Biochemist: The target is a histidine phosphatase family protein from Rhodocyclales: MNLILWRHAEAIDLGTPVTPGCKRDLERKLTDRGLIQAADTARWLRKHVKRDYRVICSPALRALQTAKAFSDTPEIIEALCPLADASHVLGAINWPQGKDVIVVGHQPWIGRIASLLLSGHEQDWSVKKSSIWWLSHRLRKQESHEKAQTVLRLVLPPDLIG

The starting binder is a nanobody, numbered sequentially along its chain: QVQLQESGGGLVQAGGSLRLSCAASGNLSNVIFTGWYRQAPGKEREFVASITKNGSTAYADSVKGRFTISRDNAKNTVYLQMNSLKPEDTAVYYCAVLLIDRGPGFDFYYYWGQGTQVTVSS

Folding the sequences together gives this model.
């Protein structure tokens, strides 16, 4: 299974703290810079990623706008919401047996997935807006279970693209 | 090694209820999650619900409010209570466990059962 974790691009700051996942937070749009970041990342993905990837995103508008830079029809998944649990996101994408997938979502759970899969411990790793973490998993099939081996293919922040 | 056995499937009328069980045996010391998945004929396997070692739960949008995942640690059993069943819930239901084995390095193991048939008649 190939797993591409994509943090949403730069979004409008409301100027005051809001509860993550509330209506005002979910309606935050990308900035003009965020639209450029998402477009640059999406252009890179089109050159290097096969079209058969499932594209899923958070219900947050900033994640949907980011995903739409790559796919006309990203699938919105509630389990990818801003306050999601990293372990539940893994379950929702059927890791490690799922289809190859691009997951557009949020900190802290993107960094927690990356750290869990690469180090065996859930940690608050830093992930820049609109960056991608490309993980590849080799599976050894047996009768009733599989053993997964994770390889980090690349980490690409948008400022290194364009 | 972990073994998973689903039970509790069957035929039920629309609006009815079923409770699925996933009995686990073997070394369960480092569970990341236990999940329920389902597969209807000609469709891909889809996520239904998950529970973490801390008891946190998540659900697919299509079952939220109707299905409840729970765990009995004394029996090493995870349950899926399915209420207000619809014909579209008809599928083979699988439980799966993601484990991490931490030693000098680490390894992930993904176990699943044989499945149990749920049929909801209209």
């Amino acid at each position: 299974m190939n797993l591409i974790l994509w943090r949403h691009a730069e979004a409008i700051d409301l100027g005051t703290p809001v509860t993550p996942g509330c209506k005002r937070d979910l309606e935050r749009k990308l900035t003009d810079r965020g639209l450029i970041q998402a477009a640059d990342t999406a252009r890179w993905l089109r050159k290097h990623v096969k079209r058969d990837y499932r594209v899923i995103c958070s219900p947050a508008l900033r994640a949907l706008q980011t995903a739409k830079a790559f796919s006309d029809t990203p699938e919105i998944i509630e389990a990818l919401c801003p306050l999601a649990d990293a372990s539940h996101v893994l379950g929702a994408i059927n890791w490690p047996q799922g289809k190859d997938v691009i997951v557009v979502g949020h900190q802290p759970w993107i960094g927690r997935i990356a750290s869990l899969l690469l180090s065996g411990h859930e940690q608050d790793w830093s992930v820049k807006k609109s960056s991608i973490w490309w993980l590849s998993h080799r599976l050894r099939k047996q009768e009733s279970h599989e053993k997964a081996q994770t390889v980090l293919r690349l980490v690409l922040p948008p400022d290194l693209i364009g | 090694q972990v073994q998973l056995q689903e039970s509790g499937g069957g035929l039920v009328q629309a609006g009815g209820s079923l409770r699925l069980s996933c009995a686990a045996s073997g070394n369960l010391s480092n569970v990341i999650f236990t999940g329920w998945y389902r597969q209807a004929p000609g469709k891909e396997r889809e996520f239904v619900a998950s529970i973490t070692k801390n008891g946190s739960t998540a659900y697919a949008d299509s079952v939220k409010g109707r299905f409840t995942i729970s765990r009995d640690n004394a029996k090493n059993t995870v349950y899926l209570q399915m209420n207000s069943l619809k014909p579209e819930d008809t599928a083979v239901y699988y439980c799966a466990v993601l484990l991490i084995d931490r030693g000098p390095g680490f390894d992930f193991y993904y176990y699943w059962g044989q499945g149990t048939q749920v049929t909801v008649s209209s």

Where do they meet?

Structural biologist: The nanobody's CDR1, CDR2 and framework cover the target helix bearing H88 and G91. CDR3 reaches across the target's N94–Q97 loop, its L116–G120 patch and its H145–Q149 strand. All structures and binding effects here are model predictions, so experiments might show otherwise.

Biochemist: What does Y110W do in CDR3?

Structural biologist: It is predicted to improve binding and becomes the current lead. Tyrosine lay against the target's P96 and Q97. Tryptophan settles against target G91 and N94, keeps a hydrogen bond to N94 and adds one to the W95 backbone, which may explain the gain. The binder also shifts, bringing its T52 to target D85.

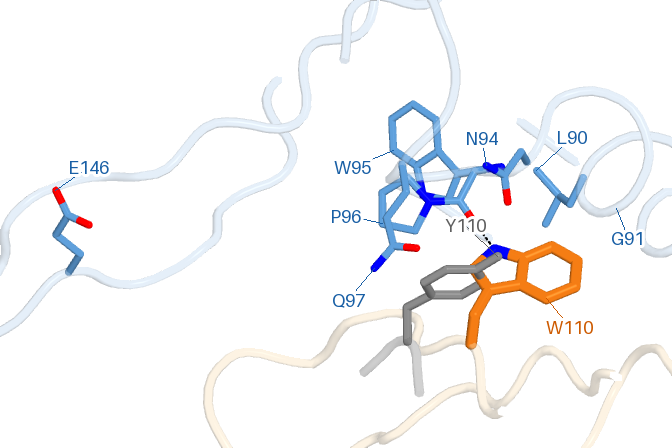
Y110W near target G91, N94 and W95, with the old side chain gray, the new one orange and target residues blue. Here and below, any dashes link polar atoms that lie close in one sampled model; the discussion ignores those that don't recur across predictions.

Biochemist: And S50M in CDR2?

Structural biologist: That design is predicted to bind far worse. Serine hydrogen-bonds to the target's H88, whereas methionine leans on target S87 and the binder moves. A small polar side chain probably fits better here.

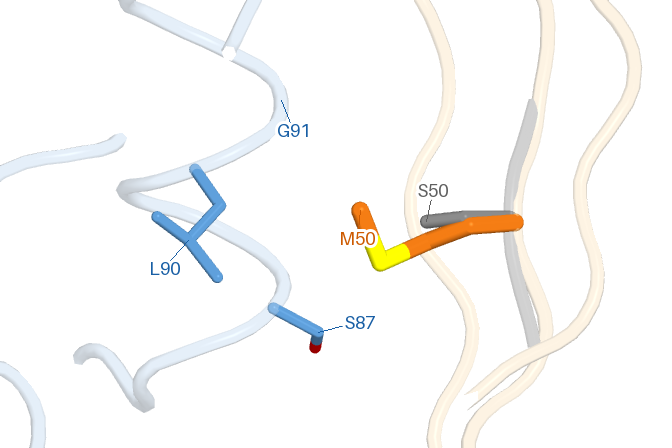
S50M near target S87, L90 and G91, with the old binder overlaid on the new pose.

Biochemist: What about F106K+F108W+W110Y?

Structural biologist: Together they are predicted to diminish binding sharply. F106 covered the target's L117–G120 stretch, which lysine only grazes. W108 still reaches target L116 and L117 but leaves W95, and Y110 gives up target G91 and N94. The blame can't be divided.

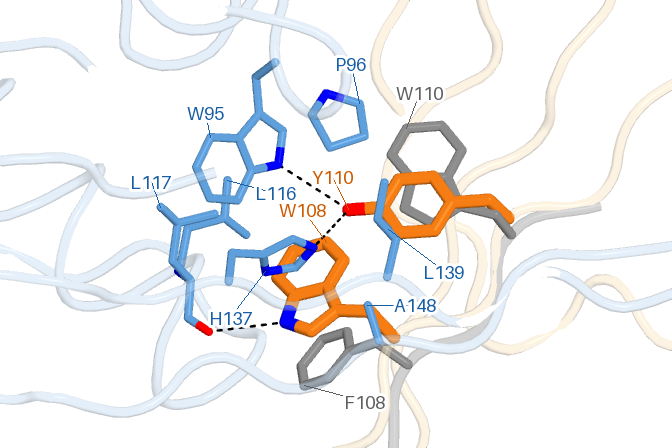
F108W+W110Y near target W95, L117 and H137, with the old binder overlaid on the new pose.

Biochemist: How does F33Y+G105A fare?

Structural biologist: It is a much poorer predicted binder. In CDR1, ring 33 slides from the target's H88 to S87 while staying on G91. Position 105 makes no lasting contact before or after, so the cause is unclear.

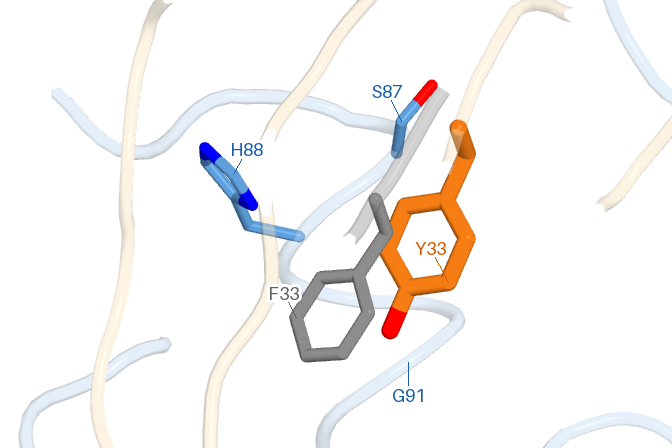
F33Y beside target S87, H88 and G91.

Biochemist: And G105P alone?

Structural biologist: It is predicted to impair binding severely. Neither residue holds on to the target, yet the binder shifts and its T52 leaves target D85. Proline restricts the backbone, so it may reshape CDR3 unfavorably in this sequence.

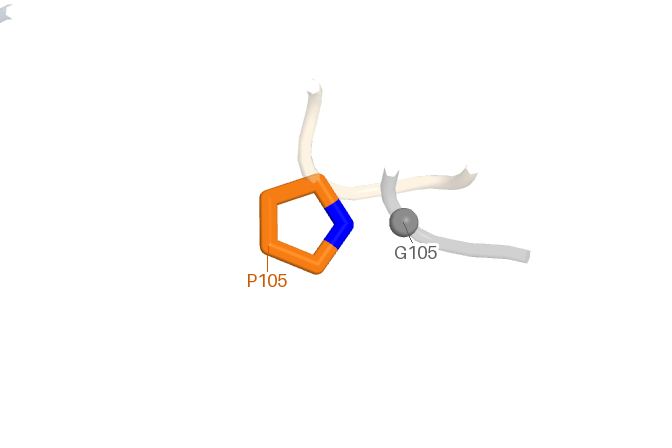
G105P, with the old binder overlaid on the new pose and no target residue close enough to draw.

Biochemist: What happens with F106T?

Structural biologist: The design is predicted to bind much worse. Of the target's L117–G120 stretch, threonine touches only G120. A short, polar side chain seems to leave too much of that surface uncovered.

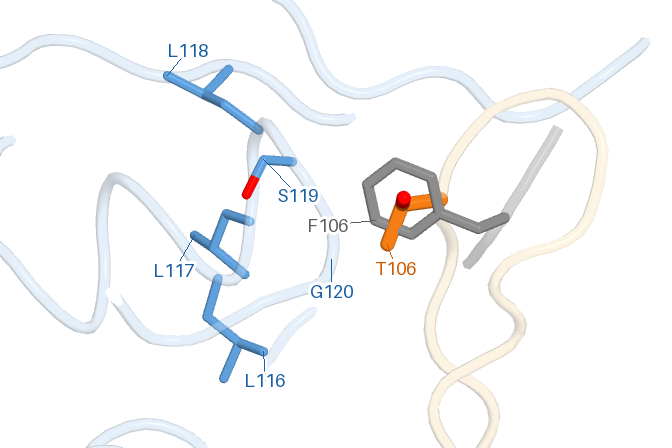
F106T beside target L116 through G120.

Biochemist: What of F33Y+T52A+L98M?

Structural biologist: This combination is predicted to impair binding greatly. Y33 adds contact with the target's S87, and M98 meets target L90 as leucine did. Alanine keeps target H88 but loses S87 and the hydrogen bond to D85, a plausible cost, though it isn't isolated.

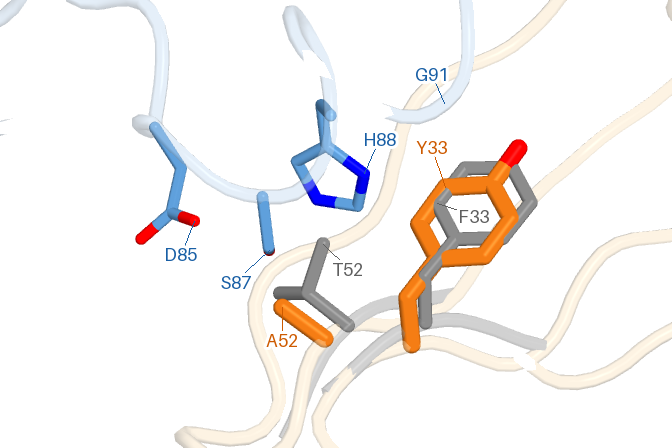
F33Y+T52A near target D85, S87, H88 and G91.

Biochemist: And G105K+D107T+F108M?

Structural biologist: That is a far poorer predicted binder. K105 finds no stable partner. T107 touches the target's K147 but loses aspartate's hydrogen bond to H137. M108 keeps target L116 and L117 but lets go of W95, perhaps for lack of a flat ring.

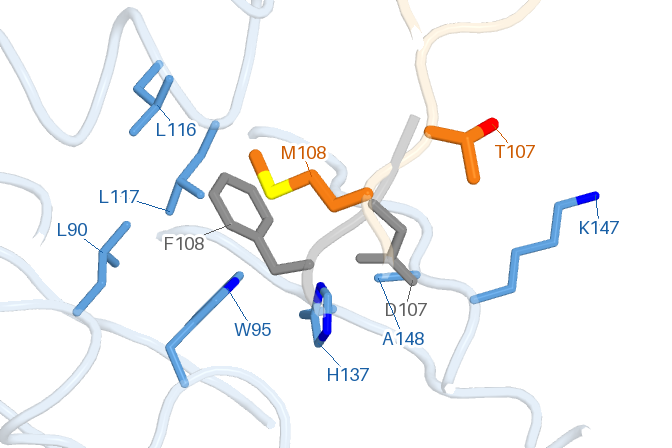
D107T+F108M near target W95, L116, L117, H137 and K147.

Biochemist: How about R102W+G105N?

Structural biologist: The pair is predicted to diminish binding drastically. Tryptophan is unlikely to reproduce arginine's hydrogen bond to the target's G120 backbone, but the complex is too uncertain to say what either new residue touches.

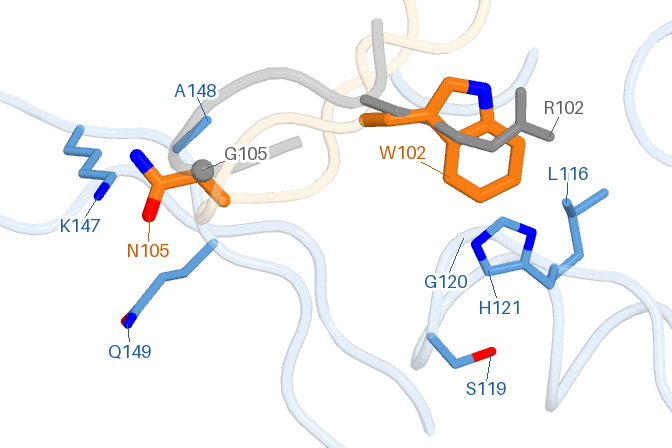
R102W+G105N, laid onto the earlier design's pose near target G120, H121 and Q149.

Biochemist: What does F108L do?

Structural biologist: It is predicted to bind far worse. Leucine keeps the target's L117 but loses W95 and L116, and a new backbone hydrogen bond to target A148 doesn't compensate. Phenylalanine's shape seems to suit this hydrophobic spot, and greasiness alone isn't enough.

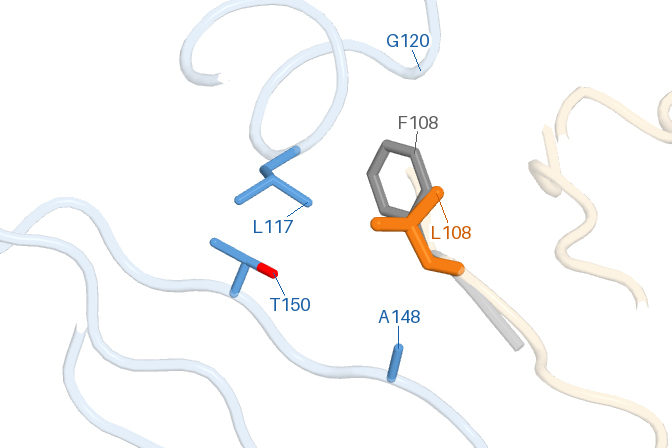
F108L near target L117 and A148, with the old binder overlaid on the new pose.

Biochemist: And F33Y+W110R?

Structural biologist: These swaps are predicted to boost binding, and both pass into the current lead. Y33 trades the target's H88 for L90 and hydrogen-bonds to the W95 backbone. R110 keeps tryptophan's hydrogen bonds to target N94 and W95 while lying along P96 and Q97. The loop's exposed polar groups may suit both donors. F33Y also appears in poorer designs, so its partners may matter.

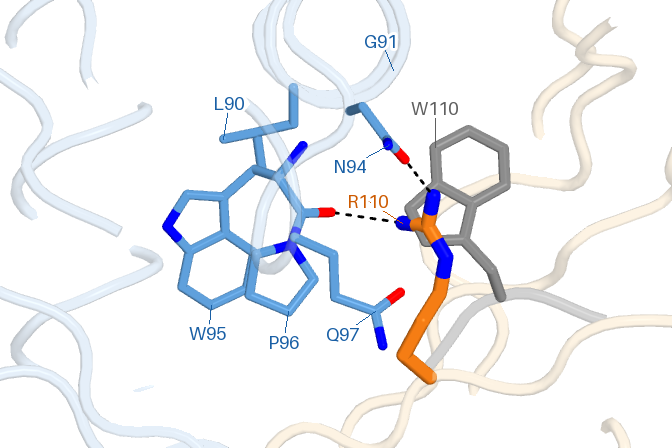
W110R near target N94, W95, P96 and Q97.

Biochemist: What about F106L+Y109F+Y111L?

Structural biologist: The result is a much poorer predicted binder. L106 loses the target's L117. Both tyrosines rested on target H145, and Y109 on K147 too, but their replacements leave that strand, which may contribute.

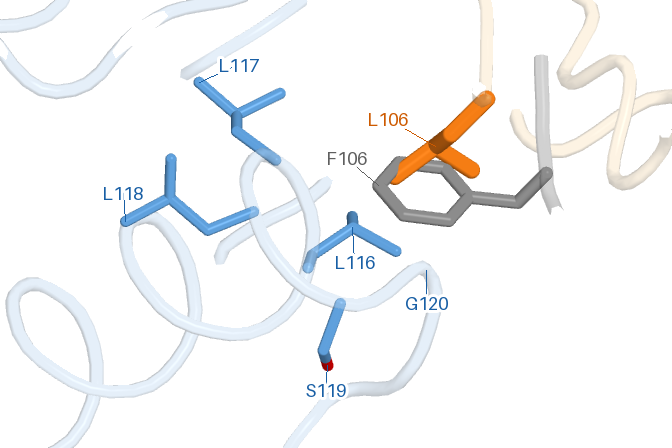
F106L beside target L116 through G120.

Biochemist: How does F108Y+Y111A do?

Structural biologist: It is predicted to impair binding heavily. The new hydroxyl might sit badly among the target's W95, L116 and L117, and alanine probably can't cover target H145. With no reliable placement of the binder, both are guesses.

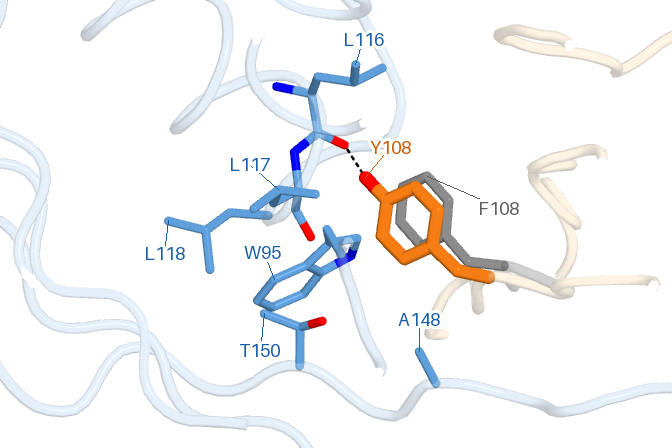
F108Y near target W95, L116, L117 and A148.

Biochemist: And Y33L+S50F+F106M?

Structural biologist: That design is predicted to bind far worse. L33 loses the hydrogen bond to the target's W95, and F50 presses on target H88 without serine's hydrogen bond. M106 retreats from target L117 and L118. Any of these could matter.

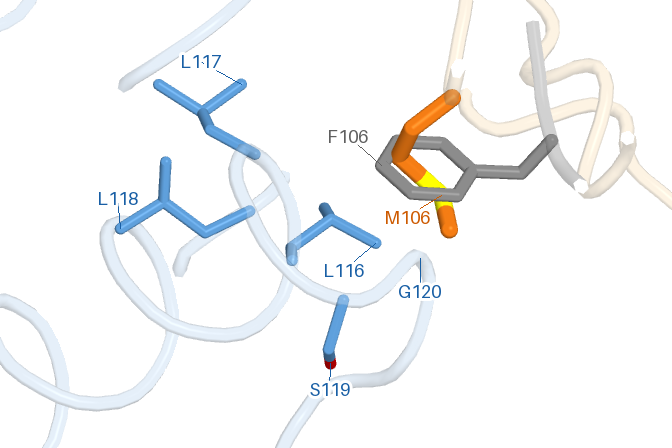
F106M beside target L116 through G120.

Biochemist: What comes of T52I+G105P+F106P?

Structural biologist: The set is predicted to improve binding and joins the current lead. Where threonine touched only the target's H88, isoleucine also reaches D85 and S87. P105 now meets target Q149, and P106 covers L118 through G120, though not L117. Adjacent prolines may hold CDR3 in a fitting shape. G105P alone fared badly in an earlier background, so context seems to count, and no single swap earns the credit.

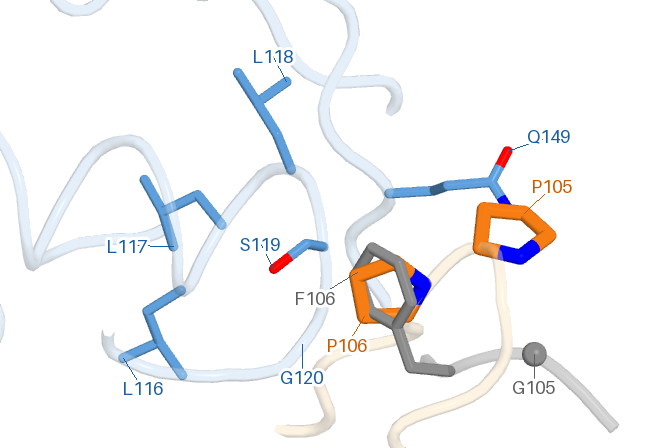
G105P+F106P near target L118, S119, G120 and Q149.

Biochemist: And S56L+P106L?

Structural biologist: They are predicted to diminish binding. L56 keeps the backbone hydrogen bond to the target's H88 but loses the side-chain one. L106 touches what proline did, yet P105 leaves target Q149 and F108 leaves target L116, possibly because the loop loosens.

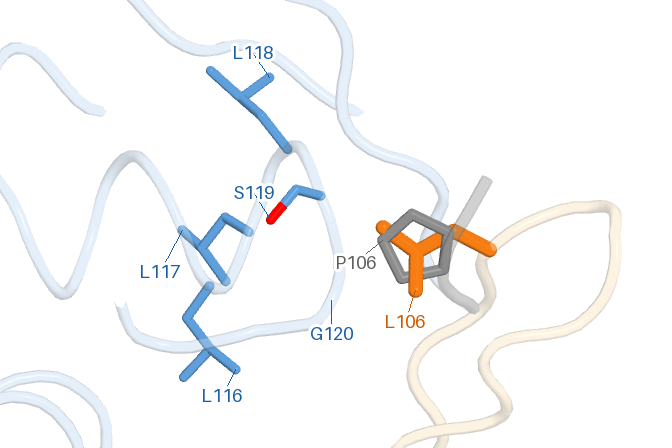
P106L beside target L116 through G120.

Biochemist: What about T57S+D107M?

Structural biologist: Predicted binding is essentially unchanged, so the current lead stays. Either residue at 57 only brushes the target's H88. Methionine rests against target K147 and Q149, replacing aspartate's salt bridge and hydrogen bond, which suggests those are dispensable here.

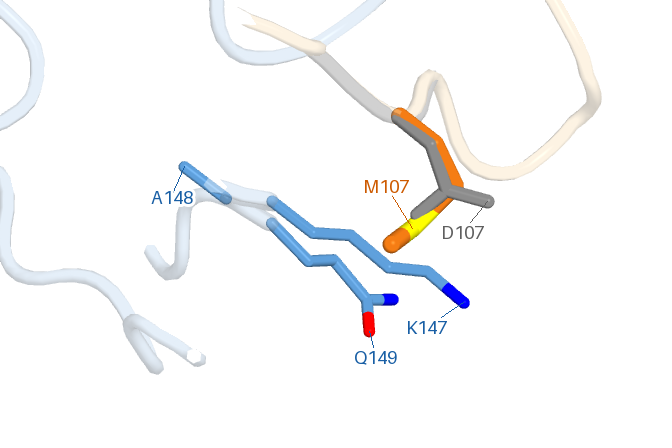
D107M beside target K147, A148 and Q149.

Biochemist: Which design is best overall?

Structural biologist: The one carrying F33Y+T52I+G105P+F106P+Y110R, a far better predicted binder than the start, with a confidently modelled interface: QVQLQESGGGLVQAGGSLRLSCAASGNLSNVIYTGWYRQAPGKEREFVASIIKNGSTAYADSVKGRFTISRDNAKNTVYLQMNSLKPEDTAVYYCAVLLIDRGPPPDFYRYWGQGTQVTVSS

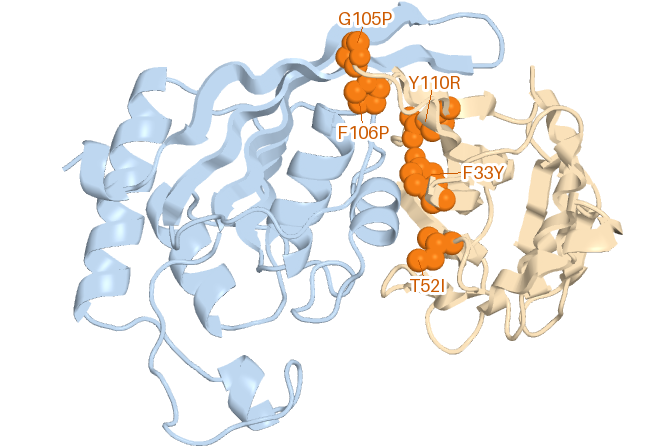
The final complex, with the target pale blue, the binder pale orange and side chains that differ from the start as orange spheres.

Biochemist: So what does this target want from a binder?

Structural biologist: Around the target's H88, the predictions favor small hydrogen-bonding residues at binder positions 50 and 56, with isoleucine alongside at 52. For the target's N94–W95 loop, they favor donors that reach its backbone, such as Y33 paired with R110.

In CDR3, they favor phenylalanine at 108 against target W95, L116 and L117, and a nonpolar ring at 106 over target L118–G120, either phenylalanine or proline accompanied by P105 and I52. Keeping R102, Y109 and Y111 looks prudent, though none is changed alone, while 57 and 107 appear more tolerant.

They argue against bulk at 50, polar side chains at 106, replacing F108, and introducing proline at 105 by itself.